The target was a bacterial HepT-like domain-containing protein.

Target sequence: MNSKLLKLAQEIKLEISFLEISIERSLLGWQRYLESNDQLYLDSVALGLHNFYSGLERLFEKVAKVVDGSLPSGANWHQLLLEQISLENPERRPALISVESRKALEEYRGLRHVVRNVYAFQLEPEKLRLLVESAPSIFTQIKTECLAFASFLEH

Starting binder sequence: MSRLERALFTEEELREKGRKFIEEFFPPEQQEEAMKLFEEFLEALRNDDEEEIERLREKIEEYRDDEEYGNLYYFMSRFIDFVEDAEQ

Co-folded model of the target and the binder:
């Protein structure tokens, strides 16, 4: 077994654990927002969901670099990375995530745009509600897929 | 507002999450050192001590390419980044 691939498998598992914490933080923030109407909690929700997506994107970049040997570039590289990881690389690896997971993640990829807005207190609670409420089920699916991929790297 | 308050977890909740992380991912012979570094990180966060956080980043650099102790580098750097990302 290639020691670089074993290290990558371990890093995937570690990152999945950090992603779980990010989801938990977003859920707690959303609950606190509902109880208080305090804008600070909406900011925490948005940040937590952004960190969830950014952590996944970092994980996908590591797989693309270590396994595929190539990363997308250009203005739309975020979208191209999701596409790359959702497709089999016949000589190197199976798809890391399903097409269903890729489509679900497109909604979270847009949070980069929202979180980086100058007017953070203009966050729309209803859009965040949809994302935070769907995040646990989407994470469970992606966690299963990523752990299966880590097993592939180990064997 | 401290970094801990923005993380929405109490210091004790973070300590427990870190402890579970260490127990799951580290061989027994590394767990004491990992816990020690993590506790130093929690103290630095409590005190909002940027110099101590930077010292910890420098200290873990010794493990970056270590075949046996690379998990320590990954764990500490990711936890530090996790808390610091809350400031973005």

All structures and effects described here were computed by comparing predicted interfaces, and none was measured.

## A7W/D85V

Binder A7, in helix 1, only grazed target R25, and binder D85, in a loop near the C-terminus, lay at the edge of target L47 and N51. For binding to the target, A7W/D85V was predicted to be beneficial, and it became the best design so far. W7 rested against R25 and V85 against N51, while binder F82 lost its contact with R25. The added nonpolar contact may have helped, but neither replacement could be credited alone.

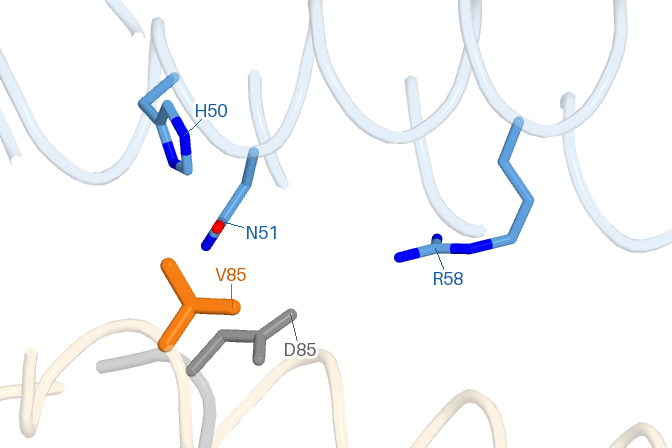
D85V is shown with the old side chain in gray, the new one in orange, and target H50, N51 and R58 in blue. These views use one predicted model apiece and draw its polar contacts as dashes; only those that persist from model to model count as bonds in the text.

## L8G/Y74R

Binder L8, in a loop, sat against target L28, Y41 and S44. Binder Y74, in helix 5, contacted target E11 and L14 and hydrogen-bonded to E15 and the E11 backbone. The variant was a large predicted regression from the best design so far. No reliable binding pose emerged. Glycine removed a hydrophobic side chain and arginine displaced an aromatic ring, and either loss could have been responsible.

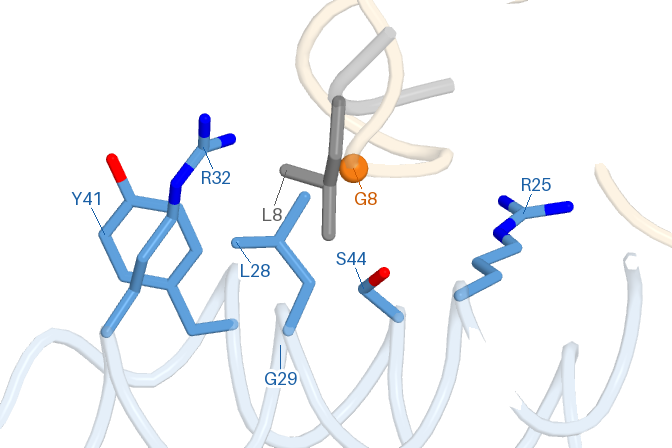
L8G is shown with target R25, L28, Y41 and S44.

## W7L

Binder W7 lay against target R25. The W7L replacement boosted predicted affinity and was carried forward alongside V85. Leucine made only marginal contact with R25, so the contacts did not explain the gain. The bulky indole may have been harder to accommodate than its contact was worth.

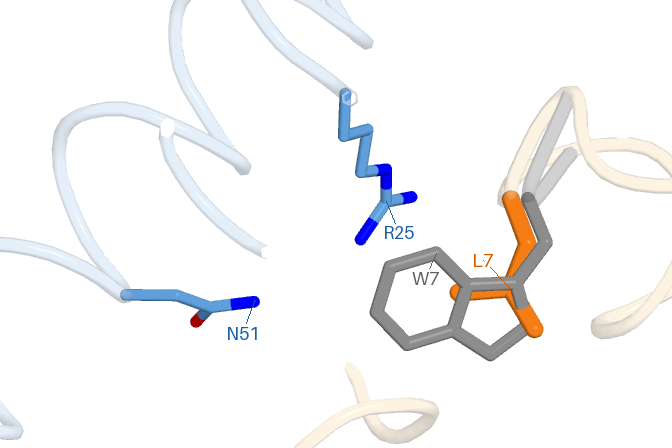
W7L is shown with target R25 and N51.

## F25Q

Binder F25, in helix 2, covered target K13 and L14. In the modelled complex, F25Q was a strongly affinity-reducing change and was dropped. Q25 made a backbone hydrogen bond to target Q10 but lost the packing of the ring. A polar amide was probably a poor partner for leucine and the aliphatic stem of lysine.

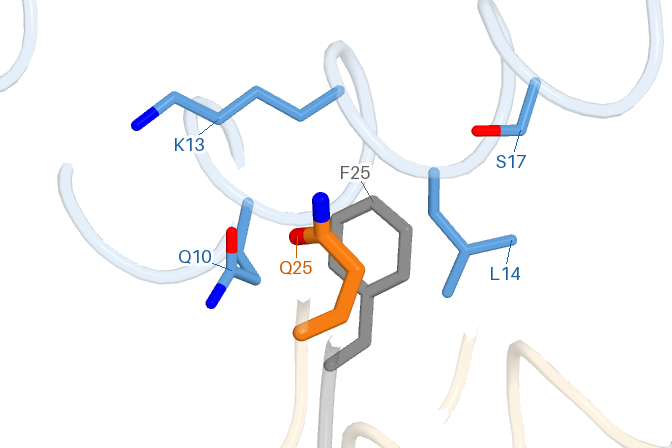
F25Q is shown with target Q10, K13, L14 and S17.

## N71H

Binder N71, in helix 5, brushed target Q10 and L14. Predicted binding under N71H was impaired, so asparagine stayed. H71 settled against Q10, while binder F21 gained contact with target I21 and binder Y74 with target K62. These added contacts offered no clear reason for the decline.

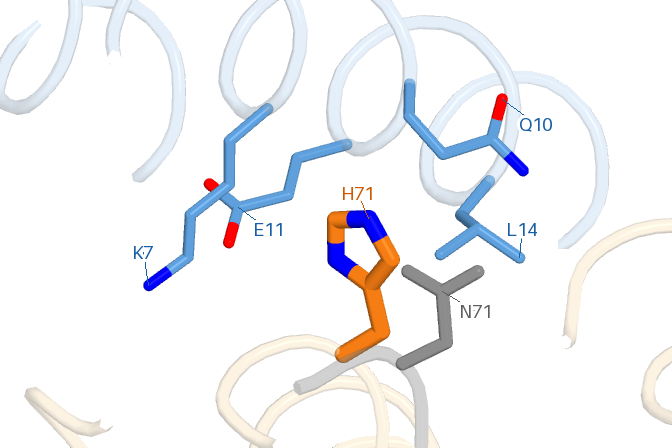
N71H is shown with target K7, Q10, E11 and L14.

## R64K

Binder R64, in helix 4, had only a glancing contact with target K7. Against the target, R64K made for an essentially unchanged binder in the prediction and was not adopted. Lysine remained just as peripheral, and keeping the positive charge at such a remote position presumably altered little.

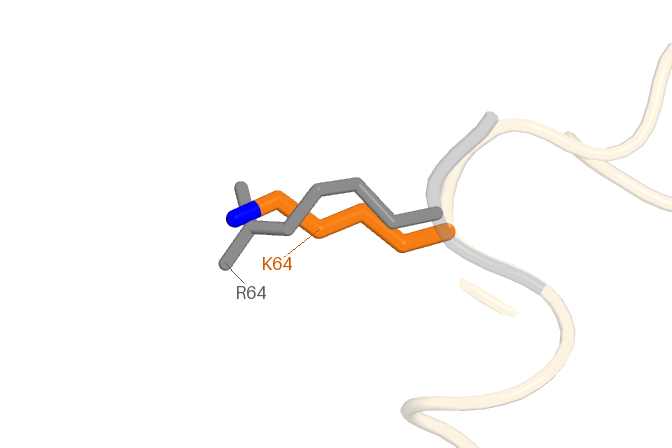
R64K is shown with no target residue close enough to be drawn.

## L8F/F25Y

Binder L8 nestled against target L28, Y41 and S44, and binder F25 against target K13 and L14. For binding to the target, L8F/F25Y was predicted to be highly detrimental and was discarded. The complex could not be modelled with confidence. Phenylalanine may have crowded the site of L8, or the tyrosine hydroxyl may have suited the nonpolar patch poorly; the variant did not separate these possibilities.

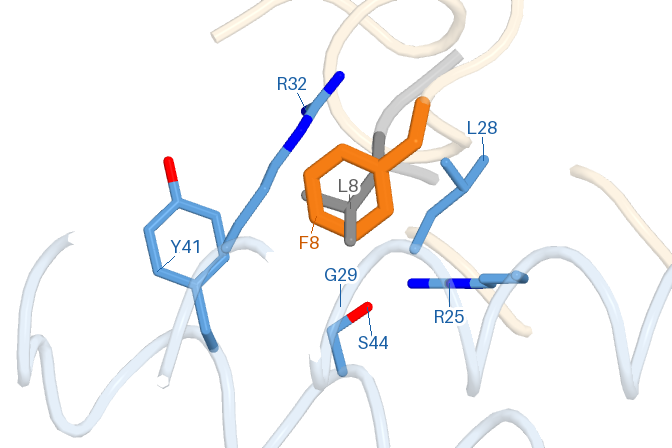
L8F is shown with target R25, L28, Y41 and S44.

## L7H

Binder L7 only skimmed target R25. L7H brought no real predicted change from the best design so far, and leucine was retained. Histidine stayed equally marginal. Elsewhere, binder F25 gained target S17, binder R78 lost its packing with target R58, and binder F82 traded target S22 for F18 and a backbone hydrogen bond to R25. These shifts apparently balanced out.

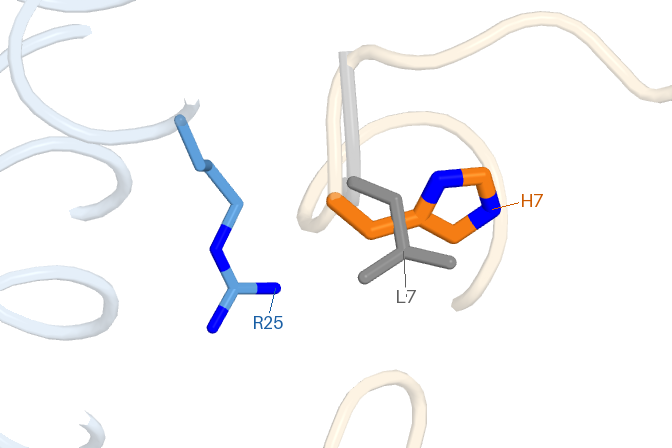
L7H is shown with target R25.

## Y74D

Binder Y74 lay across target E11, L14 and E15 and hydrogen-bonded to E15. The Y74D replacement compromised predicted affinity and was not kept. Aspartate formed a salt bridge with target K7 but sat near the like charge of E11, and binder F82 gained target F18. The new ion pair probably could not offset that repulsion together with the lost ring and hydrogen bond.

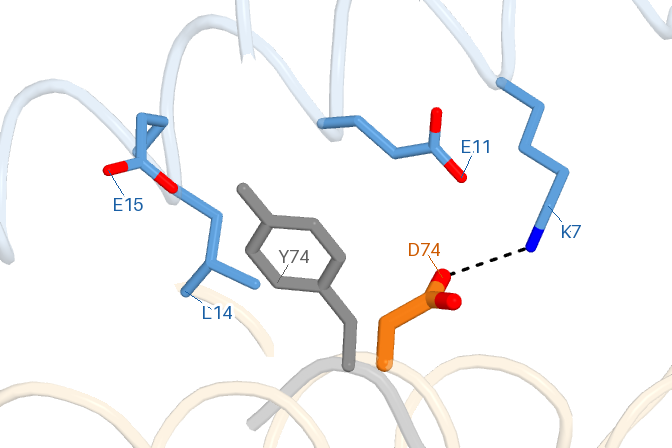
Y74D is shown with target K7, E11, L14 and E15.

## L7D

Binder L7 was again at the fringe of target R25. In the modelled complex, L7D was an affinity-neutral change, so leucine remained. Despite its opposite charge, aspartate formed no salt bridge with R25, and a backbone hydrogen bond to that residue passed from binder R6 to binder F82. The similar results for leucine, histidine and aspartate suggested that this side chain contributed little directly.

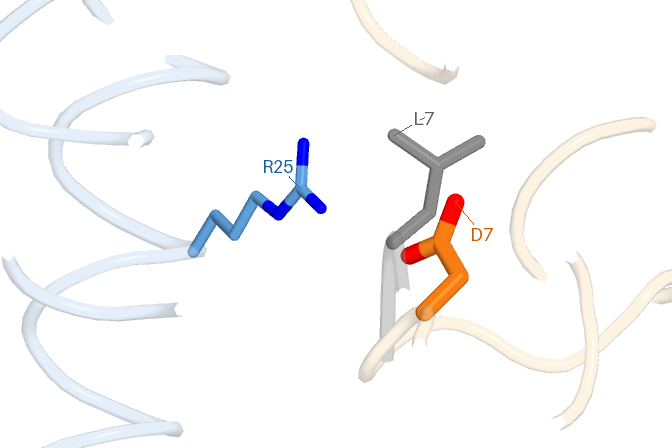
L7D is shown with target R25.

## D81W

Binder D81, in helix 5, was in slight contact with target R58. Predicted binding under D81W was severely impaired, and the variant was set aside. Tryptophan reached target S54, while binder R78 lost its packing with R58. The likely costs were a large ring in a polar area and the removal of a negative charge near both arginines.

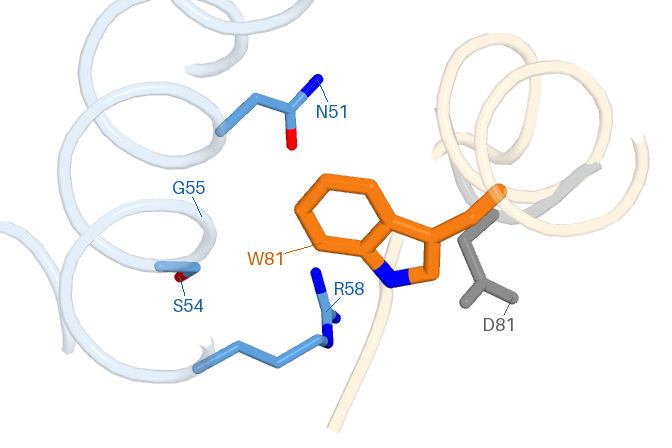
D81W is shown with target N51, S54, G55 and R58.

## F75I

Binder F75, in helix 5, lightly contacted target F18. Against the target, F75I made for a worse predicted binder and was not carried forward. I75 leaned on target L14 instead, binder F82 gained F18, and binder R78 lost its packing with target R58. A β-branched side chain may have fitted this helical position less well, although the contacts did not settle the cause.

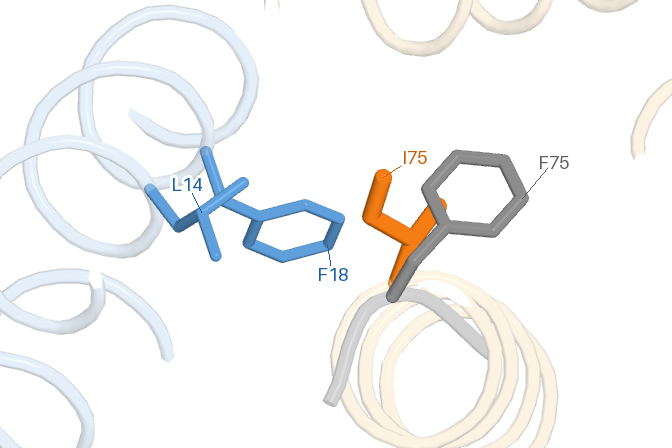
F75I is shown with target L14 and F18.

## F21I

Binder F21, in helix 2, pressed against target L14, S17 and F18. For binding to the target, F21I was predicted to be highly beneficial, and it joined L7 and V85 in the best design so far. Isoleucine kept S17 and F18 but gave up L14. Binder F75 and F82 now both engaged F18, and binder R78 hydrogen-bonded to the backbone of target N51, although R78 lost its packing with target R58 and F82 with target S22. The smaller hydrophobic side chain plausibly let helix 5 close around F18.

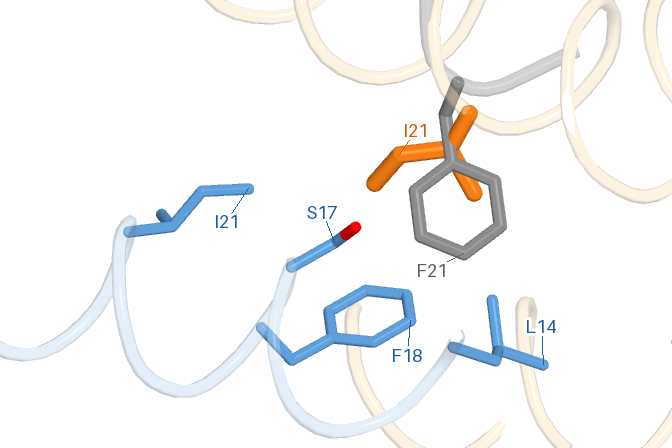
F21I is shown with target L14, S17, F18 and I21.

## F25L/F79K

Binder F25 rested on target K13 and L14, and binder F79, in helix 5, on target F18. The pair was a steep predicted regression from the best design so far and was dropped. L25 kept both partners and added a backbone hydrogen bond to target Q10, whereas K79 had no stable target contact. Binder F82 lost target F18 and I21, and binder R78 lost its bond to target N51. This pointed toward the lysine disrupting the hydrophobic cluster, but neither replacement was tested alone.

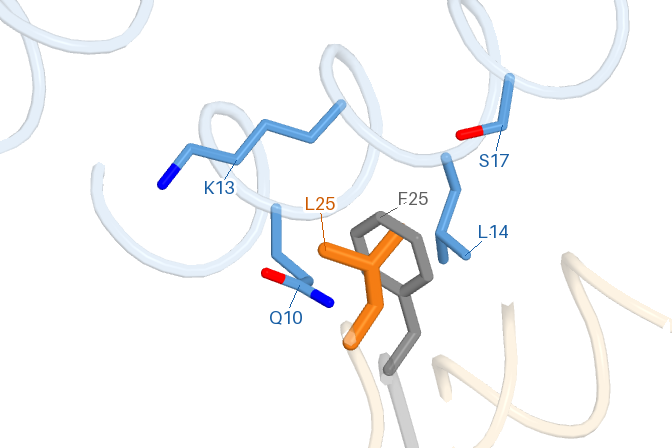
F25L is shown with target Q10, K13, L14 and S17.

## F75Y/F79P

Binder F75 and F79 both bore against target F18. The F75Y/F79P replacements greatly compromised predicted affinity, and both phenylalanines stayed. Y75 only grazed target L14 and F18, and P79 scarcely reached F18. Binder F9 lost target I21, binder Y74 lost its packing with target E15, and binder R6 lost its backbone hydrogen bond to target R25, which binder L8 now touched. Proline may have distorted helix 5 and the hydroxyl may have disturbed the cluster, in unknown proportions.

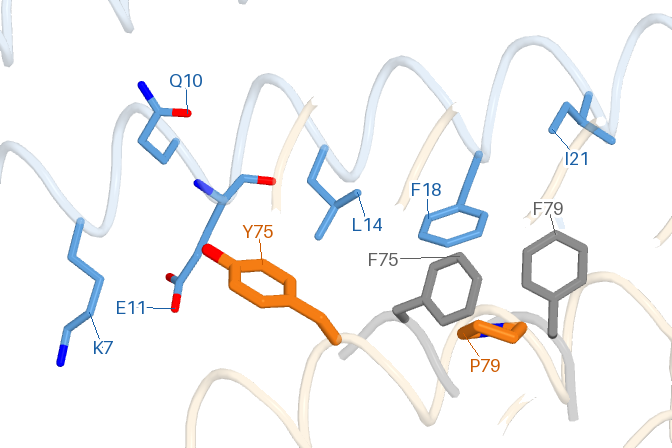
F75Y/F79P is shown with target L14, F18 and I21.

## R78Y

Binder R78, in helix 5, formed a salt bridge with target E15, lay against F18 and hydrogen-bonded to the N51 backbone, though it was near the like charge of R58. In the modelled complex, R78Y was an affinity-reducing change and was not adopted. Tyrosine kept F18, hydrogen-bonding to its backbone and to target S22. Binder Y74 gained target K62 and binder F82 gained target R25, but binder F79 and F82 both lost F18, and binder D81 lost a salt bridge with R58. The lost ion pairs and looser packing probably outweighed the new bonds.

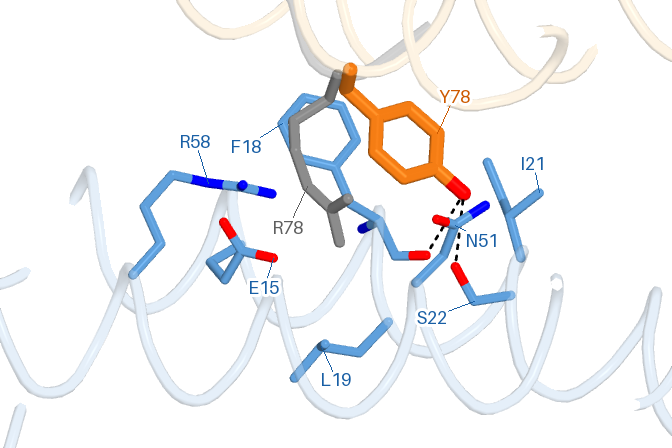
R78Y is shown with target E15, F18, S22, N51 and R58.

## The resulting design

The best design overall carried A7L/F21I/D85V. It was predicted to bind far better than the start, with a confidently modelled interface.

Final binder sequence: MSRLERLLFTEEELREKGRKIIEEFFPPEQQEEAMKLFEEFLEALRNDDEEEIERLREKIEEYRDDEEYGNLYYFMSRFIDFVEVAEQ

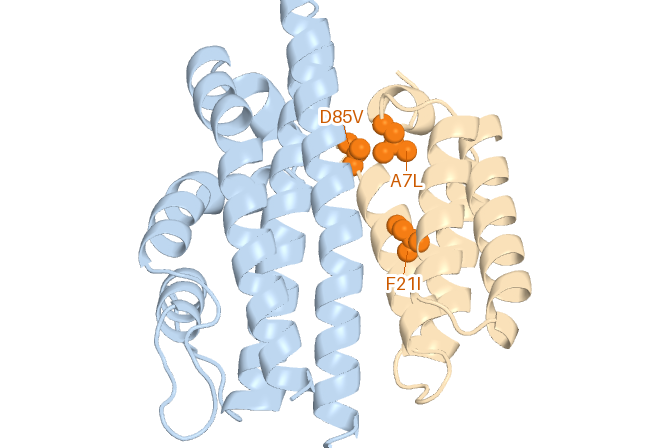
The whole final complex is shown with the target in pale blue, the binder in pale orange, and the side chains that differ from the start as orange spheres.

## What the target favored

The predictions favored a close hydrophobic fit around target F18, built from binder I21, F75, F79 and F82, with isoleucine much preferred to phenylalanine at position 21. Binder F25 covered target K13 and L14, and binder L8 met target L28, Y41 and S44, although L8 was only ever replaced in pairs. Binder F9 and K17, never varied, added nonpolar contacts and a salt bridge to target E24, respectively.

Along helix 5, the models favored tyrosine at binder position 74 and arginine at 78, both engaging target E15, and aspartate at 81 facing target R58. Position 7 accepted leucine, histidine or aspartate, with leucine preferred to tryptophan, and position 64 accepted lysine as well as arginine.

The predictions argued against glutamine at binder position 25, histidine at 71, aspartate at 74, isoleucine at 75, tyrosine at 78 and tryptophan at 81. Paired replacements also cast doubt on lysine or proline at 79. Overall, they favored an intact cluster around target F18 and matched charges beside it over extra bulk or isolated new contacts.